Q: The target is a YhcH/YjgK/YiaL family protein from Bacillota, with this sequence: MIIGNLLNIKEEIGLYPSGIQAGLKFLLETDLFSLSLGEHEIQGKQIYAKITEYETEPKEQRRPESHEKYIDIQYICSGEEMITSAPIAGIGEIDEDCLRERDILFYKNVAAETQVILTQGMFAVFFPWDVHRANCNASEQPNKIKKILLKISMDVLNS

The starting minibinder is: RRYLSDEDDRRFRRLLTIVAQFLEYTRDPDSRRQVVDRAYDVARRTGSDELYRRVAEAVEELLAR

Predicted starting complex, target first:
Amino acid sequence: MIIGNLLNIKEEIGLYPSGIQAGLKFLLETDLFSLSLGEHEIQGKQIYAKITEYETEPKEQRRPESHEKYIDIQYICSGEEMITSAPIAGIGEIDEDCLRERDILFYKNVAAETQVILTQGMFAVFFPWDVHRANCNASEQPNKIKKILLKISMDVLNS
Amino acid sequence: RRYLSDEDDRRFRRLLTIVAQFLEYTRDPDSRRQVVDRAYDVARRTGSDELYRRVAEAVEELLAR
């Protein structure tokens, strides 16, 4: 998991593989508040964005998940969200296998999670080896979130 | 005395965190070379010779793992 802030990304963007750079450039170059909800292609299905709005929930209601074909970049456009991460090594049982249809594995319970609060302008990068929960309450109250989820195919990470 | 400024120390730690993540899971020699080349390029753009030297040292240690 890599945590970043779009305010500092111009000096750091060169560290990322070209596929991730393309996603981060989309965040820099687009009027993010004008984007409609739903999917937007950046490079076909190899690199695309999903714009969503939702209310956060208690962490215990959020399922731990991972992806195999895509890297997630989760960028907070507005609101405040807690996310969790744990390395896939030493994770307990798989709860539901949705890899073929949705590129998702769901896990039962995950111990020793790192918790991070994301606010407007922040992003988290989740690799296939990062088990994570998103959409968690950052405080005791639900929060309204606008999120941009970038999906970067592992096939184009370094192209 | 070989101290980085507070900003260059932040950049150094930040750069290494990102590079270490990519090197941990990148096995292909050409892809690992690209990770290293990007790290050196970013460090050079700062204009700090001390930052560049520290990045080069730390990257060599990461590659030896």

A: All structures and binding effects discussed here come from computer prediction, with no laboratory measurement behind them.

Q: What does R11E do to the binder?

A: Predicted affinity is far lower. Binder Arg11, on the first helix, forms a salt bridge with target Glu11. Glutamate probably replaces that attraction with repulsion, and the variant has no reliable binding pose.

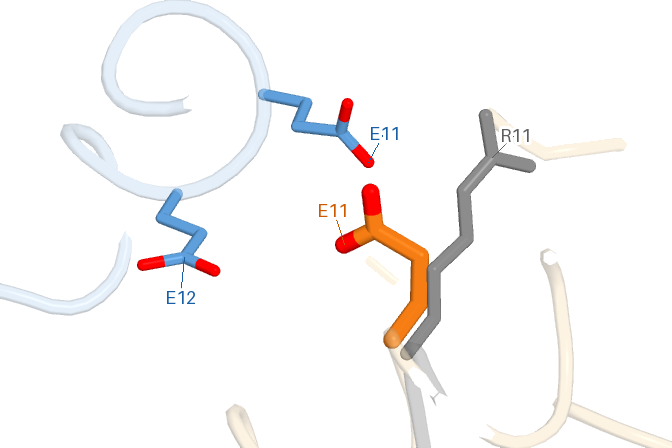
R11E overlaid on the template's pose, with the old side chain gray, the new one orange, and target Glu11 and Glu12 blue. Only one of the repeated predictions is pictured each time, with dashes for its possible hydrogen bonds; the text goes by what most predictions agree on, which may be fewer bonds.

Q: What about F22Y with Y25N?

A: The modelled interaction gets much weaker. In the template, Phe22 rests against target Ile2, Tyr16, Pro17 and Phe127, and Tyr25 against target Trp129. The variant cannot be placed with confidence. An added hydroxyl in a nonpolar patch or the loss of a ring could each be responsible.

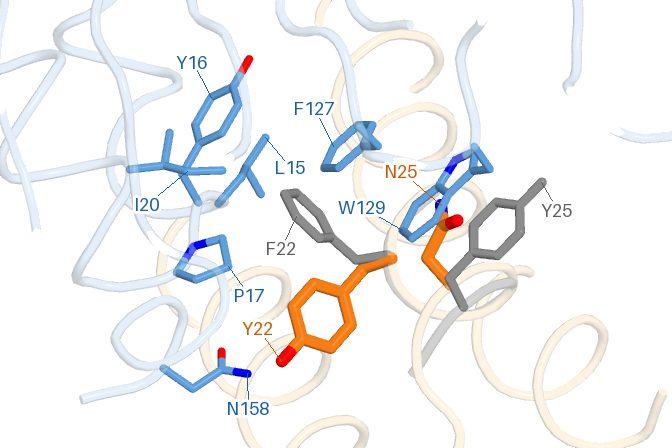
F22Y and Y25N overlaid on the template's pose, near target Tyr16, Pro17, Phe127 and Trp129.

Q: How does R14G fare?

A: The predicted effect is strongly negative, and the pose becomes uncertain. Binder Arg14 hydrogen-bonds to the backbone of target Ile3 and lies along target Glu12, forming a salt bridge. Glycine has no side chain for either job and may also loosen the helix.

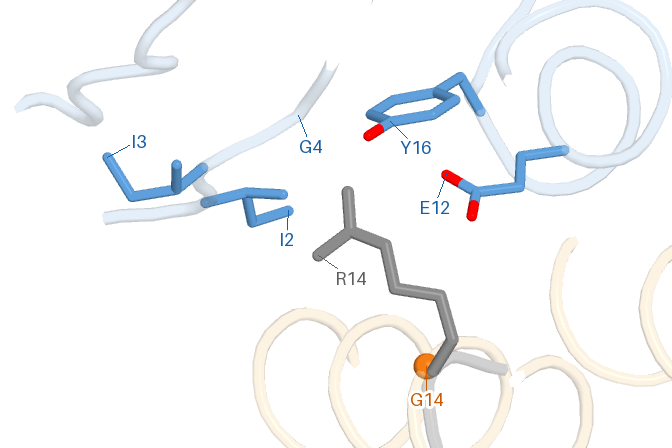
R14G overlaid on the template's pose, near target Ile3 and Glu12.

Q: And L15F?

A: Predicted affinity is much higher. The binder's Leu15, on the first helix, touches only the target's Leu15. Phenylalanine keeps that contact and reaches target Glu12, which binder Ile18 now meets too. The broader ring seems to fill this space better. This variant becomes the template.

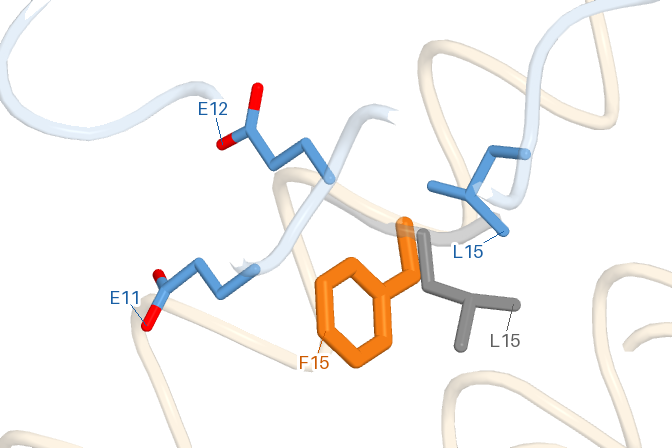
L15F beside target Glu11, Glu12 and Leu15.

Q: What comes of R11Y?

A: The modelled interaction weakens sharply, leaving no dependable pose. Tyrosine cannot make the salt bridge to target Glu11, and its rigid ring may fit poorly here.

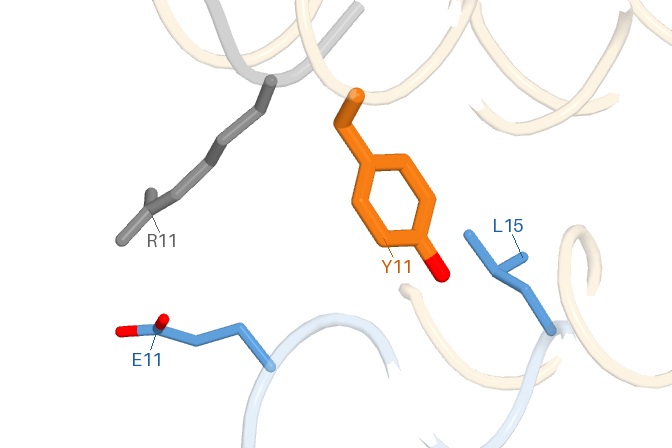
R11Y beside target Glu11 and Leu15.

Q: What if R11L is paired with Q21R?

A: Predicted affinity is lower. Binder Leu11 touches target Glu11 and Glu12 but makes no salt bridge. Binder Arg21 keeps the glutamine's contact with target Ile2 but not its hydrogen bond to the backbone of target Met1. Binder Phe15 and Ile18 also lose target Glu12, and binder Arg38 loses its packing against target Leu15. This variant alone cannot separate the two substitutions.

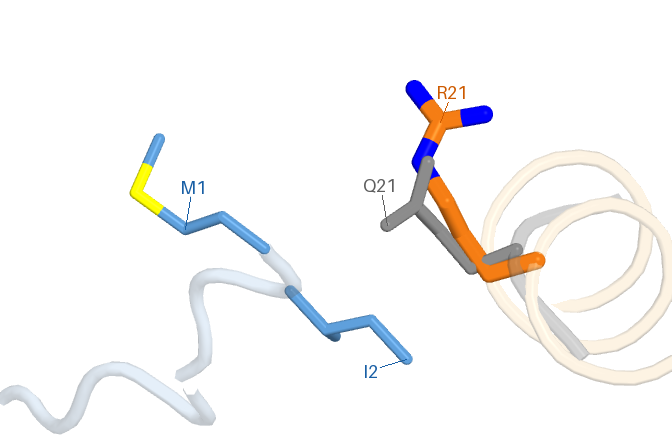
Q21R beside target Met1 and Ile2.

Q: How does R14Y compare with the template?

A: Its predicted affinity is far lower, with no convincing pose. Tyrosine is large but uncharged, so bulk alone apparently cannot replace arginine's bonds to target Ile3 and Glu12.

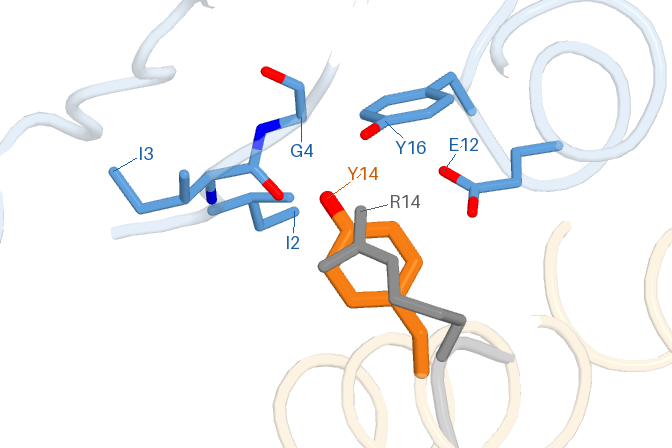
R14Y overlaid on the template's pose, near target Ile3 and Glu12.

Q: What happens with R38E?

A: The predicted effect is large and negative. From the second helix, binder Arg38 lies across target Gly14 through Pro17 and hydrogen-bonds to the backbone of target Leu15 and Tyr16. Glutamate is shorter and cannot donate those bonds, which may be why no trustworthy pose emerges.

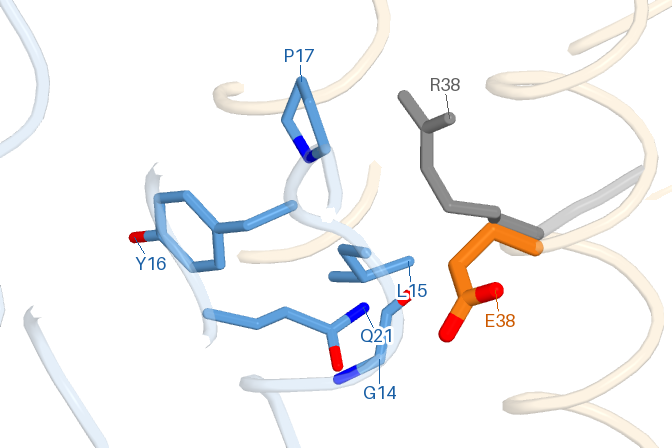
R38E overlaid on the template's pose, near target Gly14, Leu15, Tyr16 and Pro17.

Q: And R14S together with Y25R?

A: The modelled interaction gets far weaker, and the binder's placement is uncertain. Serine is probably too short to reach target Ile3 and Glu12, while Y25R removes the ring lying against target Trp129. The earlier results at position 14 suggest R14S could suffice, but neither substitution is isolated.

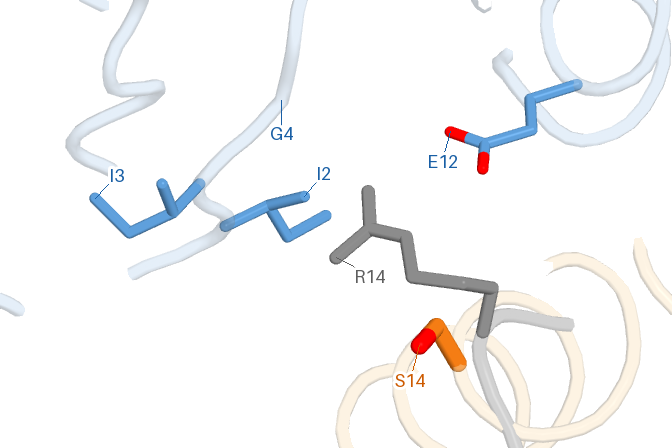
R14S overlaid on the template's pose, near target Ile3 and Glu12.

Q: What do F22W and S31E do?

A: Predicted affinity is essentially unchanged, so the template stays. Binder Trp22 keeps the phenylalanine's contacts, which in this template include target Ile20, and adds target Ile71 and Leu157. Binder Gln21 gains target Phe127, while Glu31, like the serine before it, only grazes target Asn158. There is room for a larger ring, but the extra contacts bring no evident benefit.

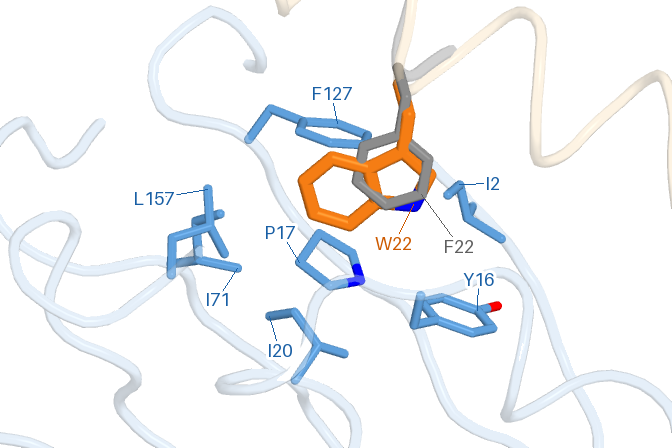
F22W among target Ile2, Tyr16, Pro17, Ile20, Ile71, Phe127 and Leu157.

Q: How about R14L with R38K?

A: The predicted effect is strongly negative, without a credible pose. Leucine cannot bond to target Ile3 or Glu12. Lysine keeps the charge at binder position 38 but lacks arginine's broad, flat hydrogen-bonding tip for the backbone of target Leu15 and Tyr16. Either loss could matter.

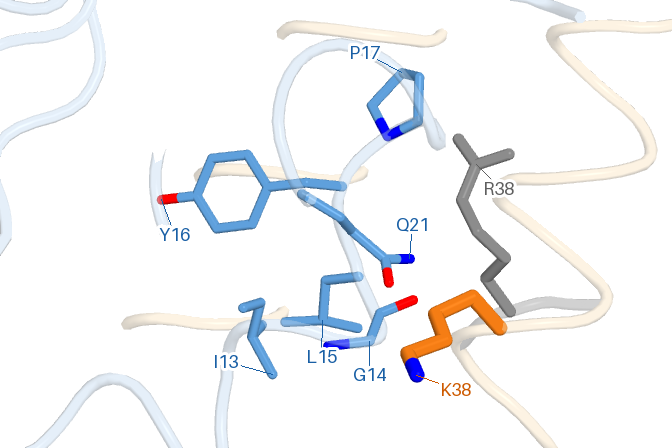
R38K overlaid on the template's pose, near target Gly14, Leu15, Tyr16 and Pro17.

Q: What does R11L do alone?

A: The modelled interaction gets weaker. Leucine gives up the salt bridge to target Glu11 and touches target Glu12, which binder Phe15 and Ile18 both lose. Target Tyr16 gains a hydrogen bond from binder Arg14 but loses contact with binder Phe22. R11L could therefore account for the earlier decline alongside Q21R.

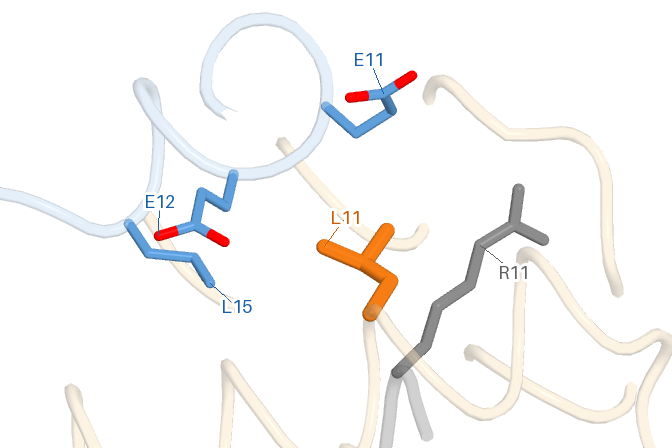
R11L beside target Glu11, Glu12 and Leu15.

Q: And Q21R combined with F22L?

A: Predicted affinity is higher. Binder Arg21 stays against target Ile2 without the bond to the backbone of target Met1. Binder Leu22 touches only target Ile2 and Pro17, and binder Ile18 loses Ile2. However, binder Tyr25 now hydrogen-bonds to that Met1 backbone and to target Asp130, and meets target Phe127. The smaller leucine may let the tyrosine settle in, though the credit belongs to the pair. Both substitutions enter the template.

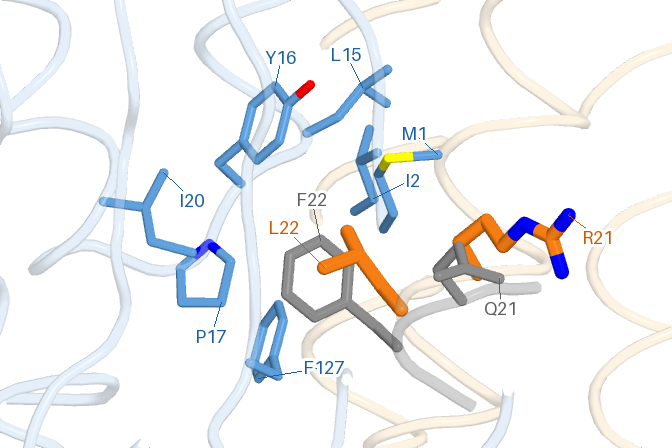
Q21R and F22L near target Met1, Ile2, Pro17 and Phe127.

Q: What is the effect of R11L on this template?

A: The predicted effect is about neutral, and the template keeps Arg11. Leucine still touches target Glu11 without the salt bridge, and binder Phe15 loses target Glu12. Perhaps Tyr25's new bonds make the bridge less important, but the contacts do not settle this.

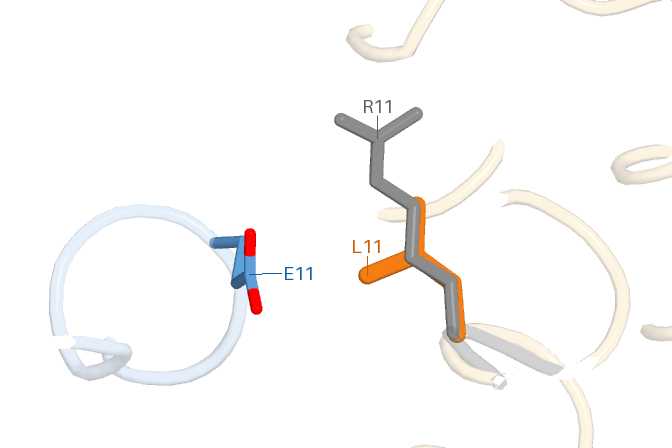
R11L beside target Glu11.

Q: What about R11H with I18F?

A: Predicted affinity is much lower, and no pose is well supported. Histidine, mostly uncharged, is a poor salt-bridge partner for target Glu11. Binder Ile18 sits among target Glu12, Leu15 and Tyr16, where a ring might be crowded. Their separate effects are unknown.

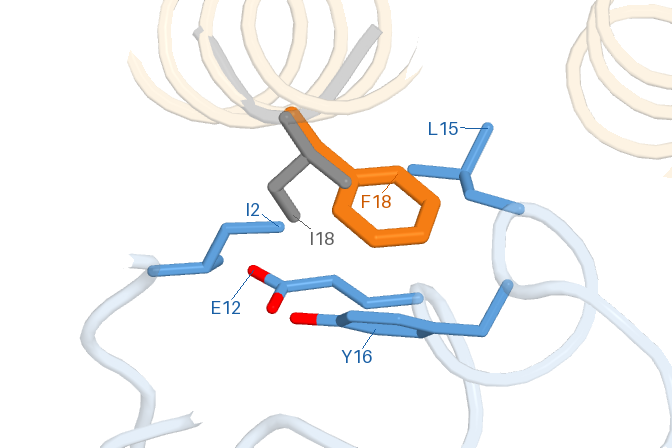
I18F overlaid on the template's pose, near target Ile2, Glu12, Leu15 and Tyr16.

Q: How do L22F and S31A fare?

A: The modelled interaction gets weaker. Binder Phe22 regains target Tyr16, Ile20 and Phe127, and binder Ile18 regains target Ile2, but binder Tyr25 loses both hydrogen bonds and its contact with Phe127. Alanine at binder position 31 gives up only a faint touch on target Asn158. This supports the idea that a ring at 22 competes with Tyr25, although S31A may contribute.

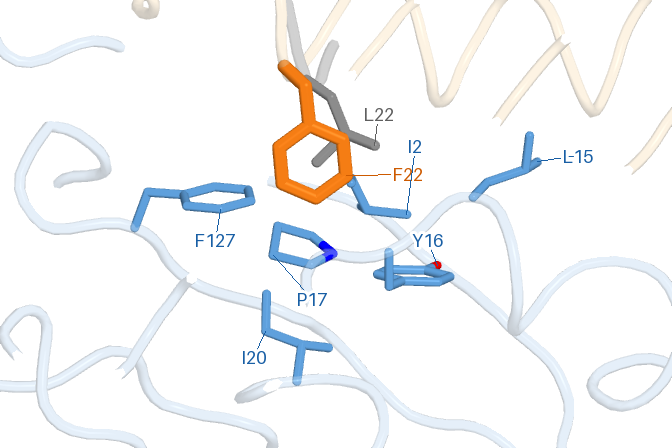
L22F among target Ile2, Tyr16, Pro17, Ile20 and Phe127.

Q: Which design is best overall?

A: The one carrying L15F, Q21R and F22L, with a confidently modelled interface and far higher predicted affinity than the start: RRYLSDEDDRRFRRFLTIVARLLEYTRDPDSRRQVVDRAYDVARRTGSDELYRRVAEAVEELLAR

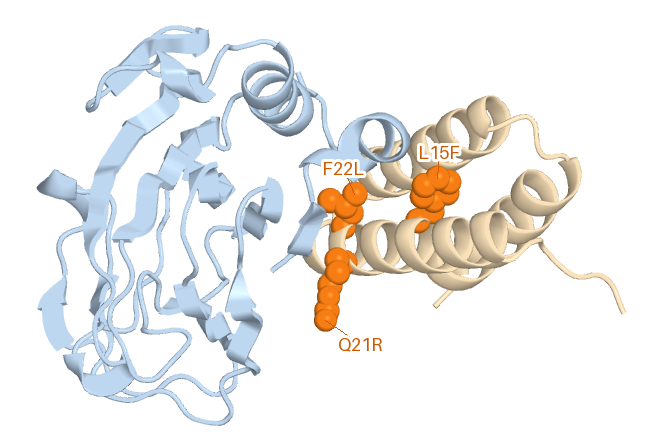
The final complex, with the target pale blue, the binder pale orange and the substituted side chains as orange spheres.

Q: What does this target want from a binder?

A: The predictions favor arginine at binder position 14, for target Glu12 and the Ile3 backbone, and at 38, for the backbone of target Leu15 and Tyr16. Every variant replacing either loses far more predicted affinity than it can hold a clear pose without. Binder Arg10 and Arg11 pair with target Glu11, although leucine is tolerated at 11 in the final template.

They also favor nonpolar side chains around target Leu15, namely binder Phe15, Ile18 and Val42. Near the target's N-terminus, the preferred combination is binder Arg21 and Leu22 against target Ile2, with Tyr25 touching target Phe127 and Trp129 and bonding to Met1 and Asp130.

The predictions argue against acidic residues at binder positions 11 and 38, rings at 11 and 14 and, less certainly, a ring at 18 or replacing Tyr25. At 22, they favor leaving room for that tyrosine over adding bulk.